The target is a winged helix-turn-helix domain-containing protein from Actinomycetes.

Target sequence: MALTATEARLLALLAESPEHVFSRDEILGAVFSSDDALSSVDTYVHYIRRKASPEIIETVRGRGYRAGSSA

Starting antibody Fv, with heavy (H:) and light (L:) chains each numbered sequentially: VH: EVQLVQSGAEVKKPGESLKISCKGSGYTFTDYFIGWVRQMPGKGLEWMGDIIPWTSFATYSEKFKVQVTISADKSISTAYLQWSSLKASDTAMYYCARAQVFLFRGPLVLMAYWGQGTLVTVSS VL: DIVMTQTPLSLSVTPGQPASISCRSSQSLESGRFVRYLHWYLQKPGQSPQLLIYKTSDRASGVPDRFSGSGSGTDFTLKISRVEAEDVGVYYCSQMSVFTLTFGQGTKVEIK

Computed backbone of the complex, before any changes:
Amino acid sequence: MALTATEARLLALLAESPEHVFSRDEILGAVFSSDDALSSVDTYVHYIRRKASPEIIETVRGRGYRAGSSA
Amino acid sequence: EVQLVQSGAEVKKPGESLKISCKGSGYTFTDYFIGWVRQMPGKGLEWMGDIIPWTSFATYSEKFKVQVTISADKSISTAYLQWSSLKASDTAMYYCARAQVFLFRGPLVLMAYWGQGTLVTVSS
Amino acid sequence: DIVMTQTPLSLSVTPGQPASISCRSSQSLESGRFVRYLHWYLQKPGQSPQLLIYKTSDRASGVPDRFSGSGSGTDFTLKISRVEAEDVGVYYCSQMSVFTLTFGQGTKVEIK
Repeated sequence: MALTATEARLLALLAESPEHVFSRDEILGAVFSSDDALSSVDTYVHYIRRKASPEIIETVRGRGYRAGSSA
Repeated sequence: EVQLVQSGAEVKKPGESLKISCKGSGYTFTDYFIGWVRQMPGKGLEWMGDIIPWTSFATYSEKFKVQVTISADKSISTAYLQWSSLKASDTAMYYCARAQVFLFRGPLVLMAYWGQGTLVTVSS
Repeated sequence: DIVMTQTPLSLSVTPGQPASISCRSSQSLESGRFVRYLHWYLQKPGQSPQLLIYKTSDRASGVPDRFSGSGSGTDFTLKISRVEAEDVGVYYCSQMSVFTLTFGQGTKVEIK
């Protein structure tokens, strides 16, 4: 399935360091412009999960996101 | 139907600024990376960097990150490559290309659509 | 950075004869959780590069079946079973990722 450029950059960021839990601030700085809100990160995680699967990205409560087991 | 149309050839002097453009049509411009590739006379292809037009986030190869600025104006479906001070060594053909990503077993990045190229000549 | 190294850098081929181009990466394209993919491009004289082979072995739309790609890990090969005049140009292998793209140096193919 096709990803948008933003979705692809976010997922690739997580996949390149699968053991690292990325905070929303880290993801925002690596994928989005300084003008984007932190909620954009959550929105794009949602988009990726709908396109691929819920398991492709793991939420680590209180910390952020990392690559999931099926990524 | 997907087209990338680049701005015309440029003849410049060292020290001058330049901004060249790449206009995308026939697709949702903001959904795809636009990358820039340099080809010096008689030489191979070199990736310079790319941009996510939706976010305006640009990524650069280490070689080019202090030499050029990549930007986009999503309201007119156009990406830009810009120099603040040209050098004779910037004489080259510059291509833009659209990259798409498919998730299969990992990110399959594919550049199937290229602009016609913009020749930049910087006379010493 | 992944370095892509092509051999040979130049080929002069009699029409109808086969040609083979090698591409080697400085590190495996199959490392990590994702398989990275190798593509081949042809730049005909005076033209923009065009996608020839993607995902190691899949031909792009309109590419004749005399072109075939193979390989894995660090070693990849493009073969032309019978070179024709329209095949003249420079062939590039490329590894592409979301963060960086890398091209080989190119292999110039000429007809003698």

Every structure and outcome here is a computed prediction, with nothing measured at the bench.

## H:L103I

Does H:L103I favour or disfavour binding to the target?

Prediction: It disfavours binding, so the starting design remains the incumbent, our best so far.

In CDR-H3, H:L103 makes a backbone-to-backbone hydrogen bond with target M1 and nestles against target M1, L3 and L11. Isoleucine branches closer to the backbone and may fit this hydrophobic patch less well, but the mutant has no reliable pose to check.

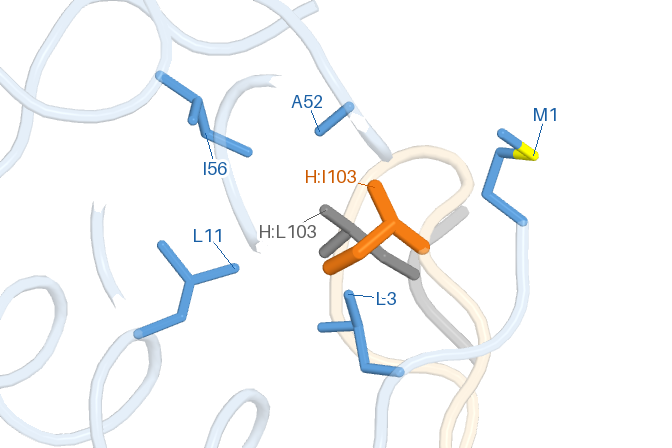
H:L103I beside target M1, L3 and L11, with the old side chain gray, the new one orange and target residues blue. Dashes in these pictures mark polar contacts in a single prediction; the discussion ignores those that don't recur across predictions.

## H:F33I

Does the H:F33I mutant outperform the incumbent?

Prediction: No, it underperforms.

H:F33, in CDR-H1, rests against A5 and R9 on a target helix. Isoleucine keeps the hydrophobic character but gives up the broad, flat ring. That shape may matter, though the mutant's placement is too uncertain to say.

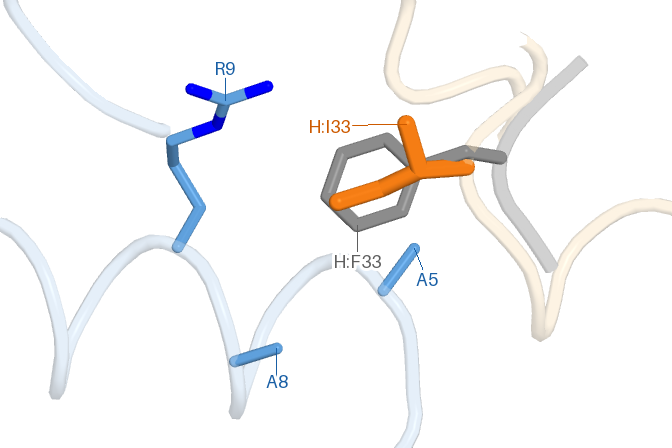
H:F33I beside target A5, A8 and R9.

## H:V101M

How does H:V101M affect affinity?

Prediction: Affinity is expected to decrease.

H:V101, in CDR-H3, hydrogen bonds backbone to backbone with target L3 and touches target A8. A longer methionine could crowd this close approach, but without a dependable mutant structure that is a guess.

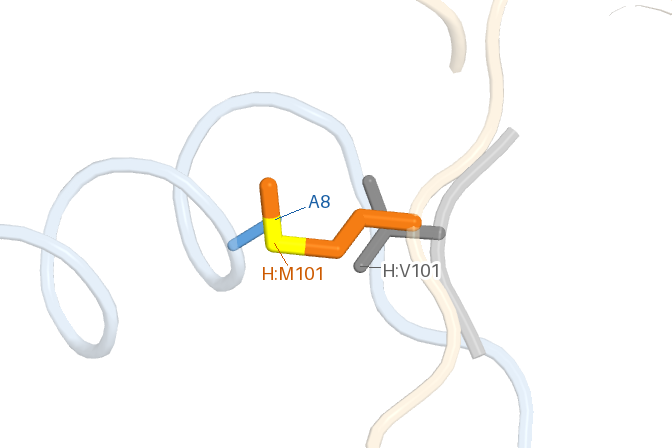
H:V101M beside target A8.

## H:W54D

What's the binding outcome of H:W54D?

Prediction: An improvement, and this mutant becomes the incumbent.

The CDR-H2 tryptophan donates a hydrogen bond to target Y44, whereas aspartate only grazes target T6 and Y44. Elsewhere, H:F102 picks up contact with target M1. The local contacts don't explain the gain; perhaps removing a bulky ring lets the loops settle better.

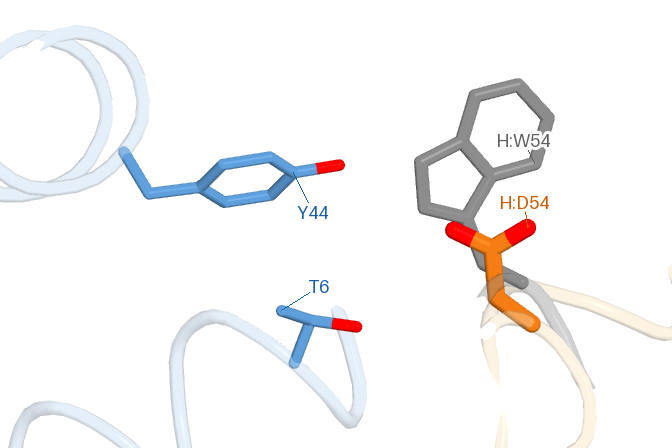
H:W54D beside target T6 and Y44.

## H:F57Q

Does H:F57Q make a better or a worse binder?

Prediction: A better binder, so the replacement is carried forward.

H:F57, in CDR-H2, lies against target A30 and V31. Glutamine keeps both contacts, reaches target F32 and hydrogen bonds to the backbone of target G29 and F32. Nearby, H:T55 gains packing against target V31. The likely advantage is that an amide can satisfy exposed backbone groups, which a phenyl ring cannot.

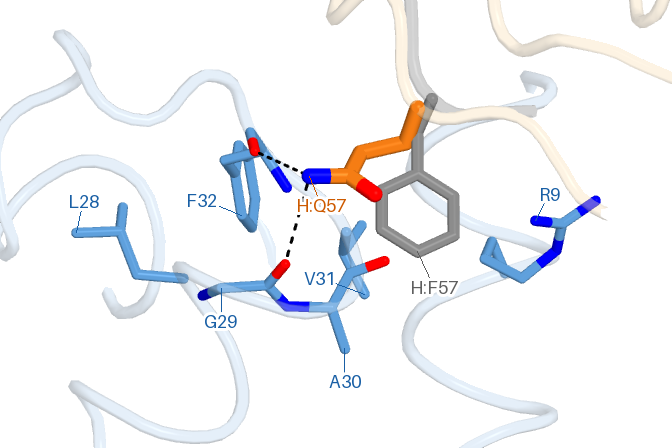
H:F57Q beside target G29, A30, V31 and F32.

## H:T55W

Is binding favoured or disfavoured by H:T55W?

Prediction: It is disfavoured, and threonine stays.

H:T55, in CDR-H2, hydrogen bonds to the backbone of target V31 and touches target V31 and F32. Tryptophan bonds to target T6 instead and spreads across target T6, F32, D36 and Y44, while H:Q57 loses its packing against target F32. The wider reach apparently fails to repay what is lost along the target's V31–F32 stretch.

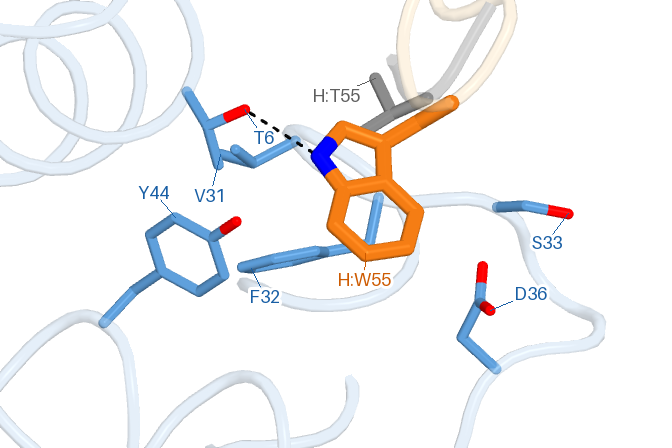
H:T55W beside target T6, V31, F32, D36 and Y44.

## H:Y32F

Is it fair to say that H:Y32F beats the incumbent?

Prediction: No, performance is about on par, and the incumbent stays.

Either ring at this CDR-H1 position only brushes target A5, so the tyrosine hydroxyl seems to contribute little. H:Q57 loses its packing against target F32 here too, at no evident cost.

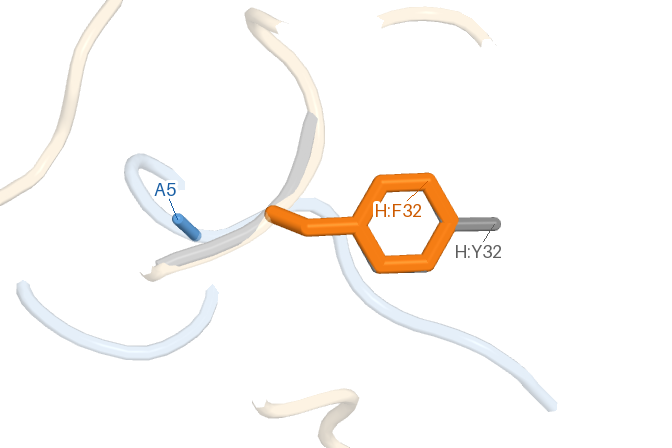
H:Y32F beside target A5.

## H:Q57V

What does H:Q57V do to affinity?

Prediction: Modelled affinity decreases.

Valine still touches target V31 and F32, but gives up target A30 and the hydrogen bonds to the backbone of target G29 and F32. A short, nonpolar side chain cannot make those bonds, which probably explains the drop.

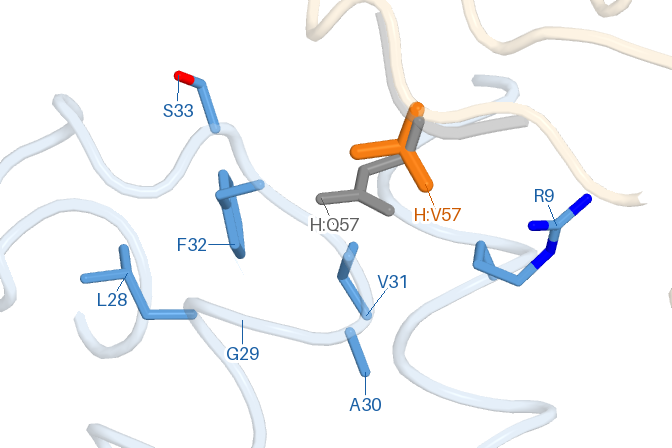
H:Q57V beside target G29, A30, V31 and F32.

## H:F102M

What happens to binding with H:F102M?

Prediction: A large reduction.

H:F102, in CDR-H3, sits against target A2. Methionine touches both target M1 and A2, and L:V98 gains contact with target A8, so the contacts don't account for the loss. One possibility is that the rigid ring helps shape the loop whose neighbouring residues pair with the target's backbone.

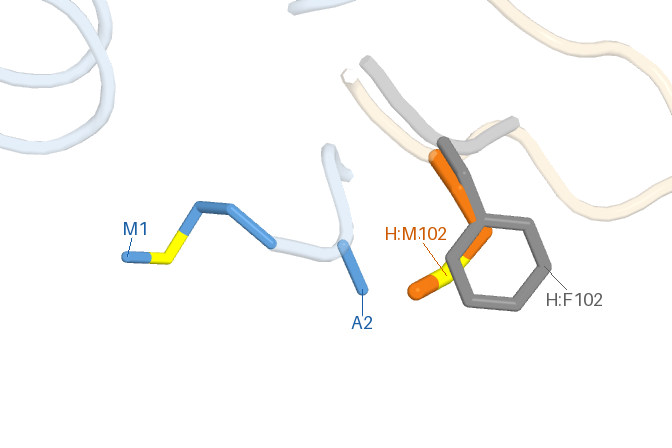
H:F102M beside target M1 and A2.

## H:Q57M

Would H:Q57M leave us with a better or a worse binder?

Prediction: A worse binder, so glutamine stays.

Methionine retains contact with target A30 and V31, but loses the packing against target F32 and the bonds to the backbone of target G29 and F32. Since it is about as long as glutamine, the result suggests that reach is not enough and the polar amide matters.

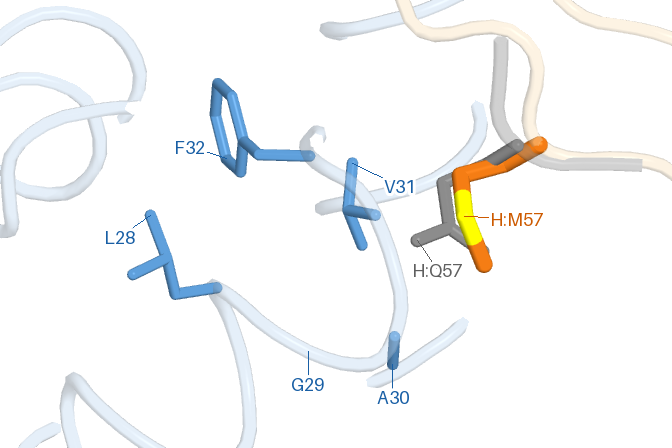
H:Q57M beside target G29, A30, V31 and F32.

## H:A58T

Does H:A58T work for or against binding?

Prediction: It favours binding and joins the incumbent.

Alanine at this CDR-H2 position has no consistent contact with the target, and threonine only skims target R9. The surroundings change more. H:Q57 now lies against target R9 and hydrogen bonds to it, while H:L103 reaches target A52.

In exchange, target R9 loses its salt bridge with H:D50 and its contact with H:F33, and H:I52 leaves target T6. The benefit may therefore be indirect, with the branched threonine shifting how the loop holds the target arginine.

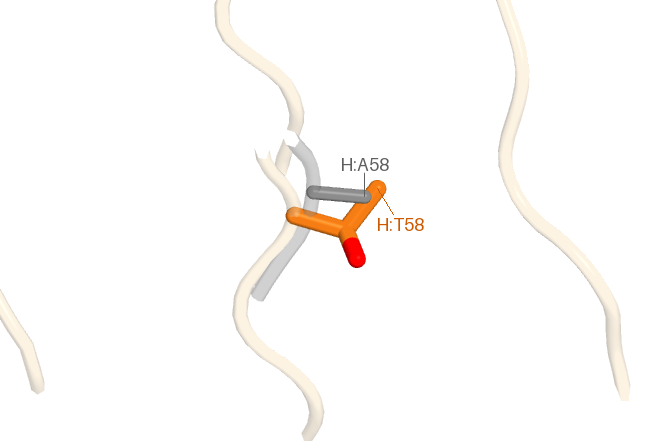
H:A58T, with no target residue near enough to be drawn.

## L:V98Y and L:F99H

Does the mutant carrying L:V98Y and L:F99H outperform the incumbent?

Prediction: No, it underperforms, and neither replacement is kept.

In CDR-L3, L:V98 touches target A8 and A12, while L:F99 covers target R9, A12, L13 and E16. Tyrosine keeps only target A12, and histidine only target E16. H:Q57 also lets go of target R9, although H:F102 gains target M1. Thinner hydrophobic coverage of the helix is a plausible cause, but neither replacement can be singled out.

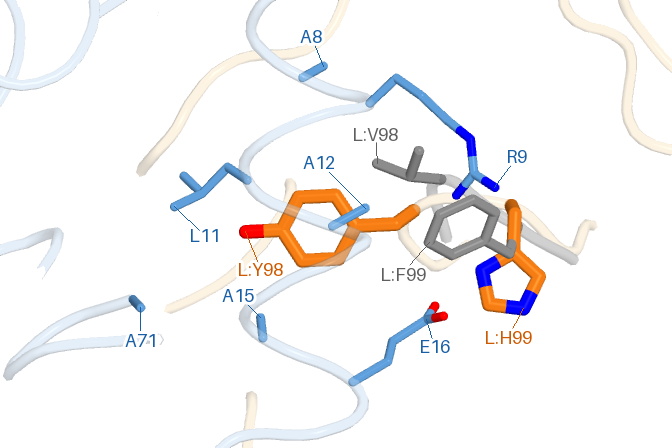
L:V98Y and L:F99H beside target A8, R9, A12 and E16.

## H:D54Y

How does affinity respond to H:D54Y?

Prediction: Computed affinity falls sharply.

Like aspartate, tyrosine makes only glancing contact with target T6 and Y44. Further away, H:F33 loses target A8 and L:F99 loses target R9. Both tryptophan and tyrosine trail aspartate here, suggesting that small size or negative charge helps CDR-H2 sit well, even with little direct contact.

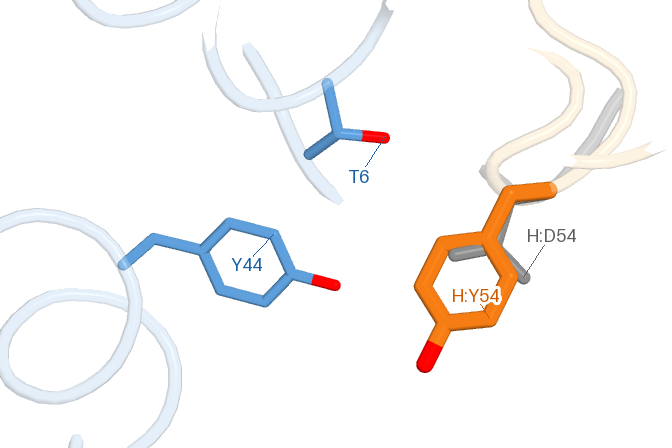
H:D54Y beside target T6 and Y44.

## H:P107L and L:F34R

What's the binding outcome of combining H:P107L with L:F34R?

Prediction: An improvement, and both replacements are carried forward.

In CDR-H3, proline makes no lasting contact, whereas leucine reaches the hydrophobic target residues L11 and A12. In CDR-L1, phenylalanine against target A15 gives way to an arginine that lies along target E16 and forms a salt bridge with it.

H:F102 also gains target M1, while L:V98 loses target A8 and L:R33 loses a hydrogen bond to the backbone of target G68. Both new side chains suit their surroundings, but their contributions cannot be separated.

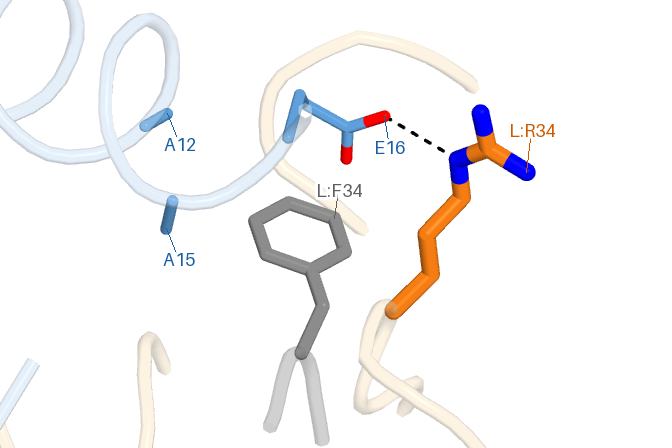
L:F34R beside target A12, A15 and E16.

## H:Q57F and L:R33Y

Do H:Q57F and L:R33Y together make a better or a worse binder?

Prediction: A worse binder, so the incumbent stands.

Phenylalanine preserves contact with target R9, A30 and V31, but lacks glutamine's hydrogen bonds to target R9 and the backbone of target G29 and F32. In CDR-L1, tyrosine rests against target P18 as arginine does. L:F99 also loses target L13. The missing bonds fit the earlier results at H:57, though L:R33Y may share the blame.

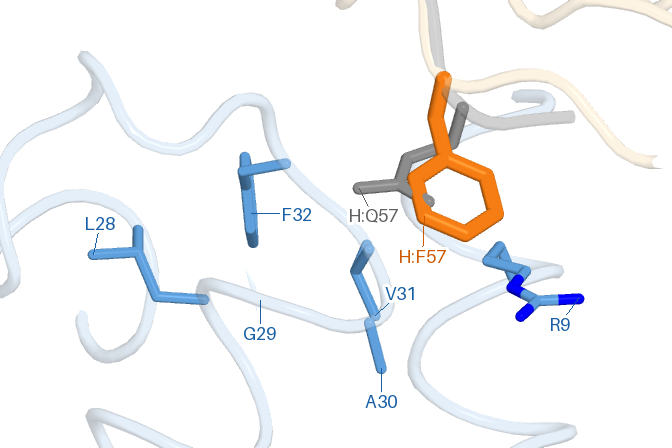
H:Q57F beside target R9, G29, A30, V31 and F32.

## What this target wants

The best design overall carries H:W54D, H:F57Q, H:A58T, H:P107L and L:F34R. It is predicted to bind far better than the start, and its interface is modelled with confidence.

Final sequence: VH: EVQLVQSGAEVKKPGESLKISCKGSGYTFTDYFIGWVRQMPGKGLEWMGDIIPDTSQTTYSEKFKVQVTISADKSISTAYLQWSSLKASDTAMYYCARAQVFLFRGLLVLMAYWGQGTLVTVSS VL: DIVMTQTPLSLSVTPGQPASISCRSSQSLESGRRVRYLHWYLQKPGQSPQLLIYKTSDRASGVPDRFSGSGSGTDFTLKISRVEAEDVGVYYCSQMSVFTLTFGQGTKVEIK

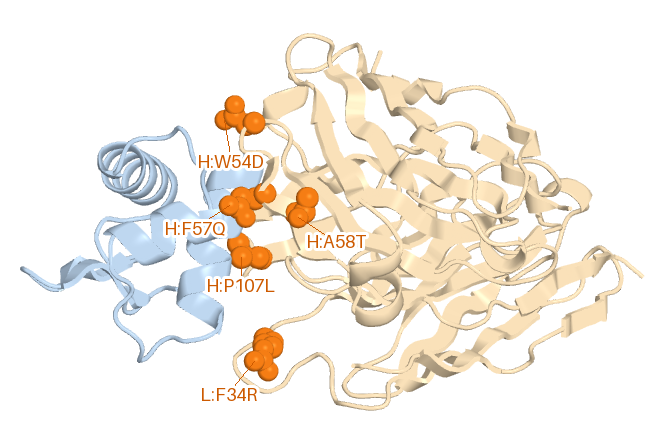
The final complex, with the target pale blue, the binder pale orange and side chains that differ from the start as orange spheres.

At the target's N-terminus, the predictions favour backbone pairing supported by well-fitted hydrophobic side chains: valine at H:101, phenylalanine at H:102 and leucine at H:103.

Along the adjoining helix, they favour phenylalanine at H:33 against target A5, and the nonpolar pair L:V98 and L:F99 around target A12. Leucine at H:107 and arginine at L:34 are favoured as a pair, one covering target L11 and A12 and the other complementing the charge of target E16.

In CDR-H2, the preference is for polar side chains. Glutamine at H:57 and threonine at H:55 bond to the target's backbone, and H:Q57, H:T59 and the backbone of H:T58 hold target R9. Aspartate is the best of the residues tried at H:54.

The predictions argue against bulky aromatics at H:54 or H:55 and nonpolar residues at H:57. They also caution against treating hydrophobic side chains as interchangeable at H:33 or H:101–103, especially by putting methionine at H:102.